# Mutating a minibinder against a RES domain-containing protein

The starting design is a helical minibinder of 73 residues that rests its second and third helices against the target, a RES domain-containing protein.

Target sequence: MIAVYRLVKRKWLAQAFDGEGAKLYGGRWNSKGNACVYCAGSESLALLEILVHLNNSGVARHYAMLELQIAEAHILNARPDTLPPDWREEPAPQATASFGDAWLASGQSLALAVPSVIIPRESNYLLNVRHPEFQAVVATVKELEFVVDSRLK

Starting design: SFSPRVEAAVAEVRRRIEEKAPELSPRMLGTLRNVSAVLELISQSDYSEGDKLAGIAAAGEEVDRLIREELAQ

Folding the sequences together gives this model.
Amino acid sequence: MIAVYRLVKRKWLAQAFDGEGAKLYGGRWNSKGNACVYCAGSESLALLEILVHLNNSGVARHYAMLELQIAEAHILNARPDTLPPDWREEPAPQATASFGDAWLASGQSLALAVPSVIIPRESNYLLNVRHPEFQAVVATVKELEFVVDSRLK
Amino acid sequence: SFSPRVEAAVAEVRRRIEEKAPELSPRMLGTLRNVSAVLELISQSDYSEGDKLAGIAAAGEEVDRLIREELAQ
């Protein structure tokens, strides 16, 4: 078992694991129309991933830190040498979204571990909300105590 | 472990990509070749042969969908 982390707005805690945000807007590793949930391999990475998309870091004080447990046997690890060569580009390239879409369509694993663009030696985790093991992961969810340091801008 | 059936399934999806390559934009062709990395990831996993074949077939259908969308417009 390994722990993974997700920051969500407190007002949307009940929707934290429906995959609808990623489905509606897309992400680096999924196209619009493909539901999944993004998690980080650490609390600090979860915070960094949110901060890079916020115009104002003070908004993060309205977020809840969630911890989930996933079995390592249910993770496919996408090594950097197997990824599209442009996987770190901004804006996110079509190639990485198509990679994630193919993984979701395969149904092969609960989770896909991908390198973080922010900290490439650390991993983010996509969860397939349609995978048979997904509800067992949701059952492990707990809210952690989380305070954003006031020195973050 | 090695499975000739799994390897053949991966090779078949790759063959379909390359068969359409002259009709695809360089960007789409590059994308589909990168998607085939998911097939290798599945092939190398600890899942059963049956599960691998199912996952490769499903990922292959996503490849076919992308080709159809590209060629339609």

On binder helix 2, V35 and V38 meet the target helix around A102, while L41 lies against the target strand L76 to A78. Binder Y47, in the following loop, reaches target Q108, and helix 3 covers target A105 and S106.

All structures and outcomes here come from computation, and none has been measured. Each round mutates the baseline, the best binder so far.

## Round 1: Y47->I and E62->Y

Binder Y47 touches target Q108 and S109, hydrogen-bonding to the Q108 backbone. E62, on helix 3, meets target A105 and the like-charged D101. How do isoleucine and tyrosine fare?

Prediction: The pair comes out far behind. I47 loses the hydrogen bond and target S109, while Y62 touches target A102 and A105. The loop's losses may outweigh any relief from charge repulsion.

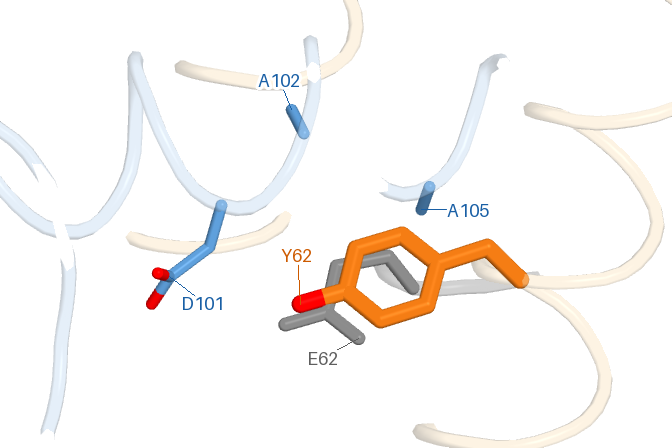
E62->Y near target D101, A102 and A105, with the old side chain gray, the new one orange and target residues blue. Here and below, any dashes link polar atoms that lie close in one sampled model; only those that persist from model to model count as bonds in the text.

## Round 2: D51->E

On helix 3, D51 only grazes target Q108. Does a longer acid matter?

Prediction: It finishes about level and is not kept. E51 also just brushes Q108, so the extra reach seems to add little.

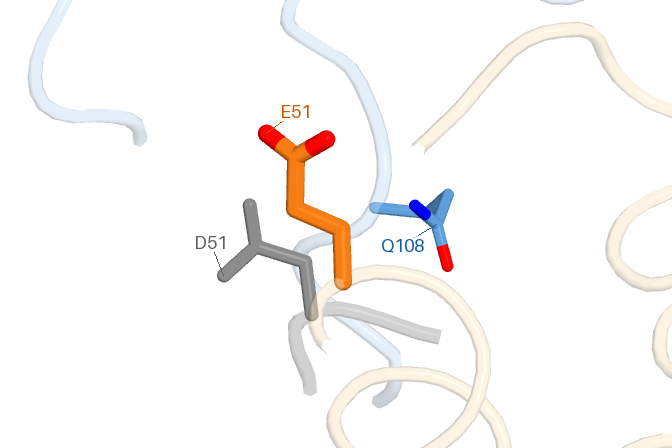
D51->E beside target Q108.

## Round 3: N34->K and A59->Y

N34 on helix 2 rests against target P84, and A59 on helix 3 skims target A102 and S106. What do larger residues do?

Prediction: The variant falls far behind and cannot be placed reliably. Tyrosine may crowd the target helix, but neither mutation is tested alone.

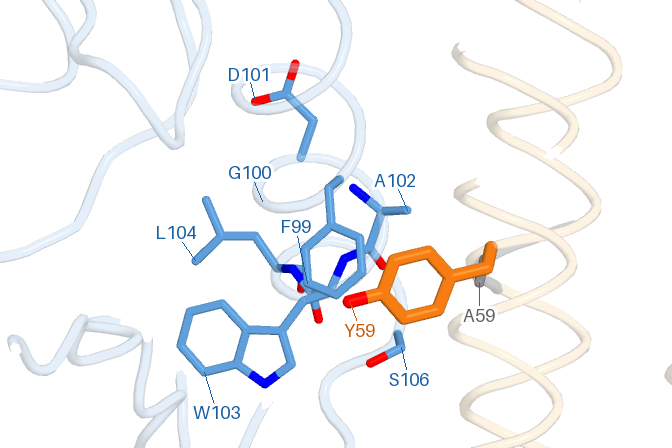
A59->Y, overlaid on the baseline's pose, near target F99 to L104 and S106.

## Round 4: V35->I

Binder V35 sits against target S98 and A102. What does one more carbon do?

Prediction: It puts the design far behind, with no dependable binding arrangement. The space against the target helix is probably tight.

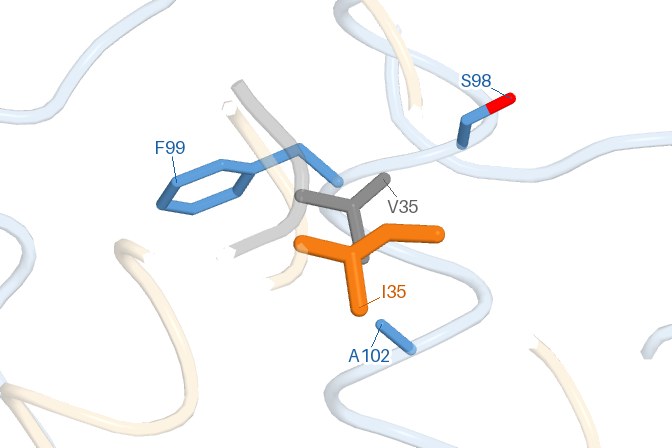
V35->I with target S98, F99 and A102.

## Round 5: V35->D and Y47->R

Binder V35 contacts target S98 and A102, and Y47 contacts target Q108 and S109. Do charges suit these sites?

Prediction: The design lands far behind. D35 hydrogen-bonds to target S98 and R47 to the Q108 backbone, but contact with A102 and S109 disappears. Polar bonds apparently cannot replace the lost packing.

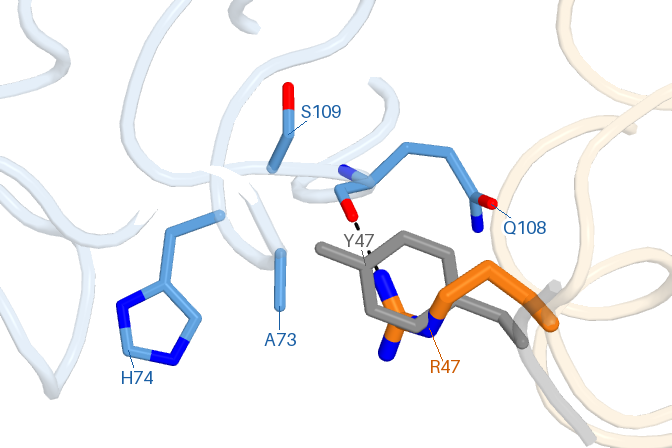
Y47->R with target A73, H74, Q108 and S109.

## Round 6: V38->M

Binder V38 nestles among target F99, A102 and W103. How does methionine compare?

Prediction: It comes out behind. M38 keeps those partners, but binder V35 loses target S98, suggesting that the longer chain nudges helix 2.

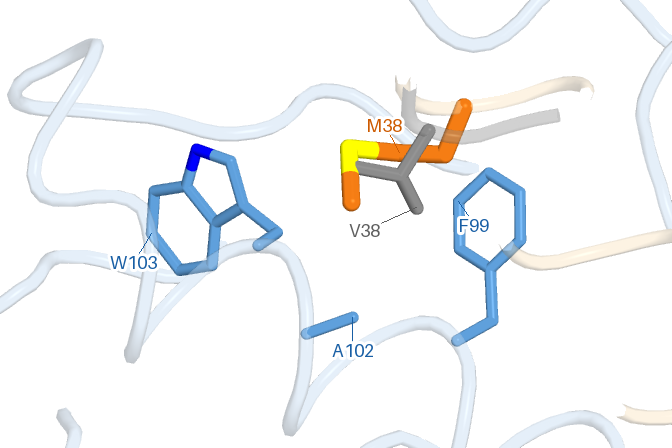
V38->M among target F99, A102 and W103.

## Round 7: Y47->I

The binder's Y47 bonds to the target Q108 backbone and touches S109. What happens with isoleucine alone?

Prediction: The variant trails far behind, and its placement is uncertain. Isoleucine has neither a ring nor a polar group, a loss that could also account for round 1.

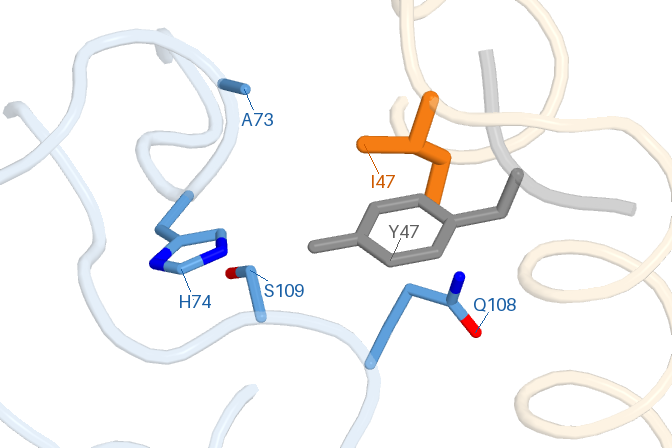
Y47->I near target A73, H74, Q108 and S109.

## Round 8: V35->L and Y47->H

Binder V35 faces target S98 and A102, while Y47 lies on target Q108 and S109. How do these related side chains perform?

Prediction: Together they come out far behind, without a trustworthy pose. Round 4 makes added bulk at position 35 a suspect, though histidine's share is unknown.

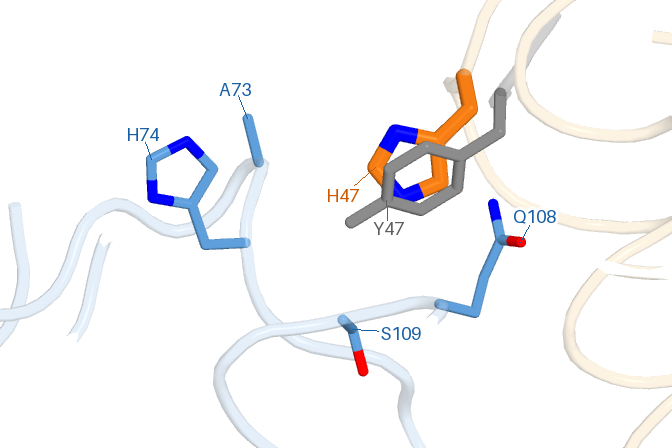
Y47->H near target A73, H74, Q108 and S109.

## Round 9: N34->A and K52->I

Binder N34 touches target P84, and K52 on helix 3 hardly reaches target Q108. What if both become nonpolar?

Prediction: The design ends up behind. A34 still meets P84 and I52 remains marginal, so the contacts do not explain the result.

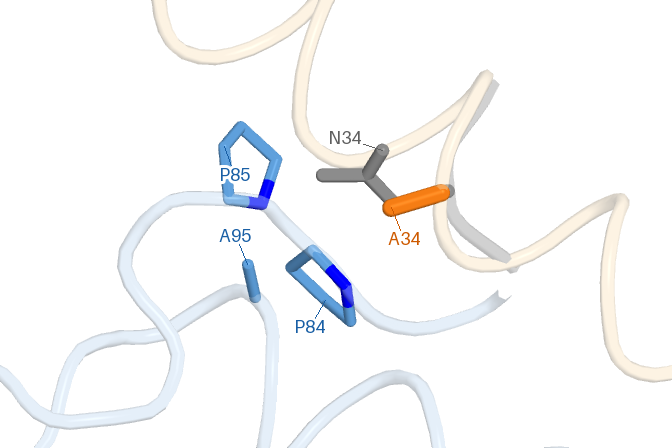
N34->A with target P84, P85 and A95.

## Round 10: R27->E and D51->E

R27 on helix 2 has no consistent target partner, and D51 grazes target Q108. What do glutamates bring?

Prediction: The pair comes out ahead and becomes the baseline. Neither gains a contact, but binder N34 leaves target P84 for S98 and a hydrogen bond to the A95 backbone. Binder T31 also gains S98, while V35 loses it. Since D51->E alone is neutral, the charge reversal probably matters, perhaps by shifting helix 2.

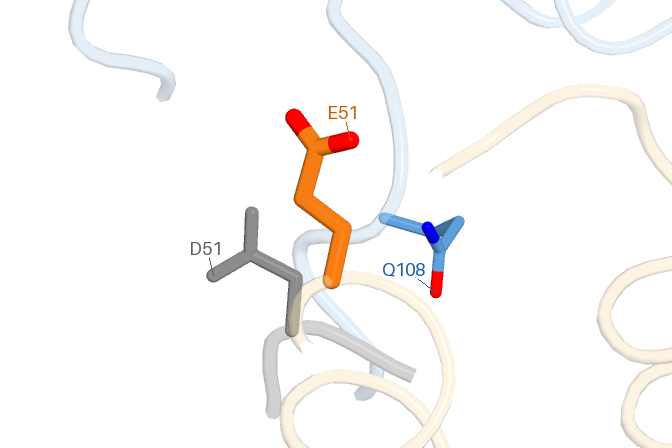
D51->E next to target Q108.

## Round 11: I42->H and E51->K

I42 on helix 2 leans on target Q108, which binder E51 only brushes. How do histidine and lysine do?

Prediction: They drop far behind, with no reliable placement. Lost nonpolar packing or the reversed charge could be responsible.

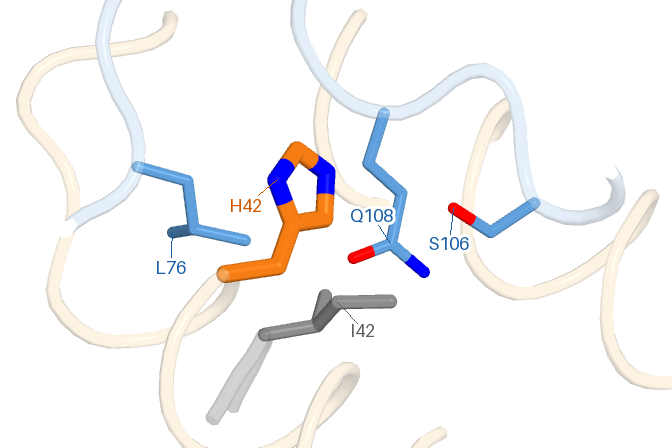
I42->H with target L76, S106 and Q108.

## Round 12: V38->I and Y47->E

Binder V38 meets target F99, A102 and W103. Y47 touches target Q108 and S109 and now bonds to the target A73 backbone. What follows from replacing both?

Prediction: The result is far behind, and its pose is unresolved. Crowding at 38 and loss of the ring at 47 are both plausible causes.

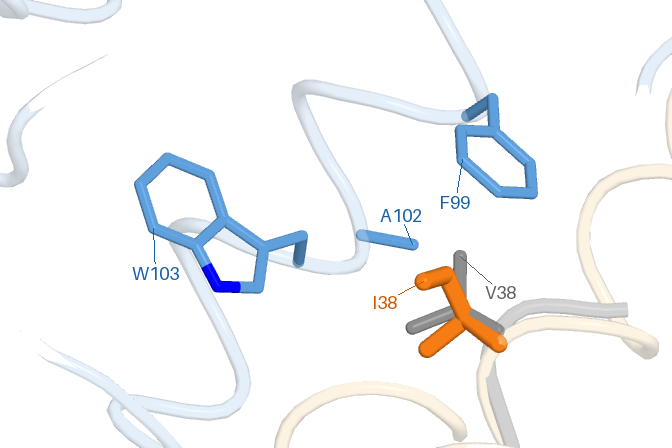
V38->I among target F99, A102 and W103.

## Round 13: N34->P

Binder N34 touches target A95 and S98, hydrogen-bonding to the A95 backbone. How does proline fare within helix 2?

Prediction: It comes out far ahead and is carried forward. P34 gives up the bond, keeps both neighbors and adds target F99, while binder T31 loses S98. Proline often disrupts helices, but here its compact ring seems to fit a nonpolar patch.

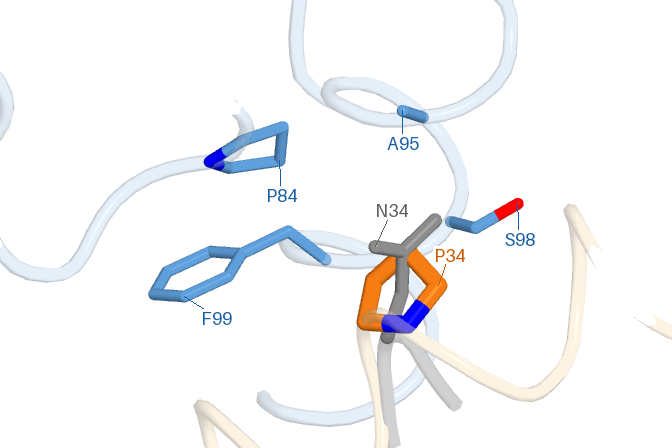
N34->P with target P84, A95, S98 and F99.

## Round 14: A37->L and E62->Y

A37 on helix 2 touches target F99, and E62 touches target A105. What comes of more nonpolar surface?

Prediction: The design moves ahead, and both mutations join the baseline. L37 adds target P84 and Y62 adds target A102, although binder A59 loses target S106. Broader packing probably helps, but the credit cannot be divided.

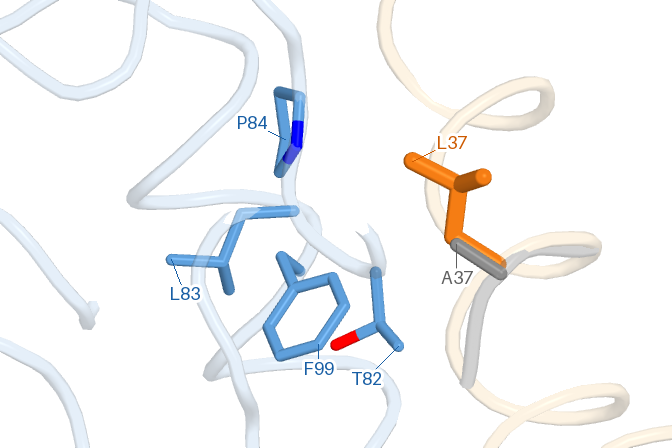
A37->L with target T82, L83, P84 and F99.

## Round 15: P34->R and S45->V

Binder P34 sits on target A95, S98 and F99, while S45 in the loop skims target L76. Where do arginine and valine leave the design?

Prediction: It slips far behind, with no credible placement. A long, charged residue likely fits proline's site poorly, though valine may contribute.

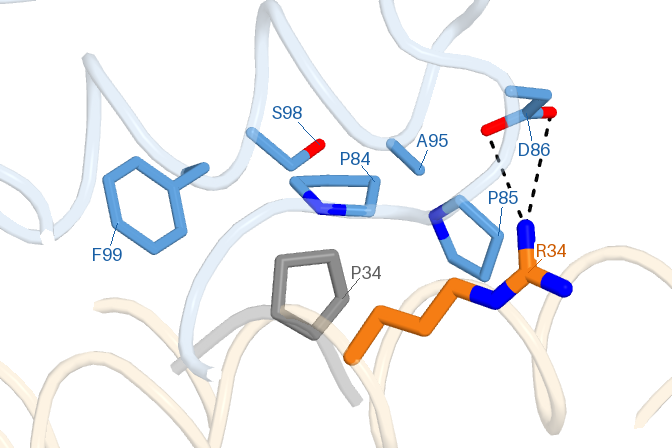
P34->R near target P84 to D86, A95, S98 and F99.

## Round 16: L41->M and Y47->H

Binder L41 contacts target L76, A78 and F99. Y47 bonds to the target A73 backbone and touches Q108 and S109. How do methionine and histidine compare?

Prediction: They come out about even, and the baseline stays. M41 adds target L112, while H47 touches and hydrogen-bonds to target Q108 but loses A73 and S109. Histidine's polar ring may stand in for tyrosine, or methionine may offset a loss.

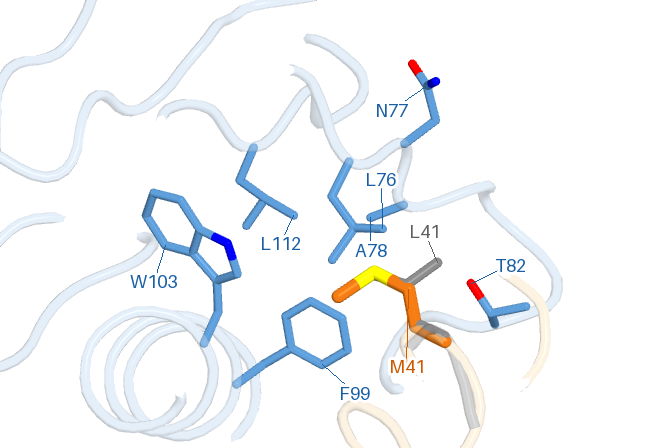
L41->M with target residues including L76, A78, F99 and L112.

## The final design

The best design, from round 14, carries R27->E, N34->P, A37->L, D51->E and E62->Y. It comes out far ahead of the start in the prediction.

Final sequence: SFSPRVEAAVAEVRRRIEEKAPELSPEMLGTLRPVSLVLELISQSDYSEGEKLAGIAAAGEYVDRLIREELAQ

Its interface is modelled with confidence and includes hydrogen bonds from binder E27 and T31 to target Q94, and from E51 to target Q108. Those at E27 and E51 involve backbone atoms.

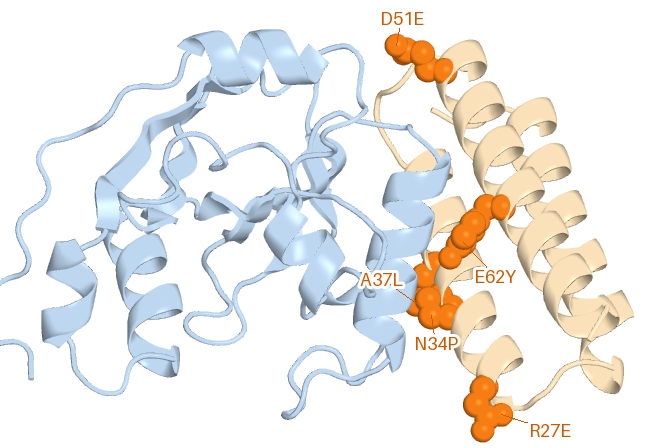
The final complex, with the target pale blue, the binder pale orange and mutated side chains as orange spheres.

## What this target wants

The predictions favor a closely fitted nonpolar face on binder helix 2: proline at 34 against target F99, valines at 35 and 38 around target A102, and leucine, or possibly methionine, at 41 on the target strand. Leucine at 37 with tyrosine at 62 is favored as a pair, as are glutamates at 27 and 51. Near target Q108, binder position 47 appears to need a ring that can hydrogen-bond, with tyrosine the best supported.

The predictions argue against enlarging either valine or putting isoleucine at 47. Charges at 34, 35 or 47, tyrosine at 59, and histidine at 42 with lysine at 51 also look unfavorable, though that evidence comes only from paired mutations.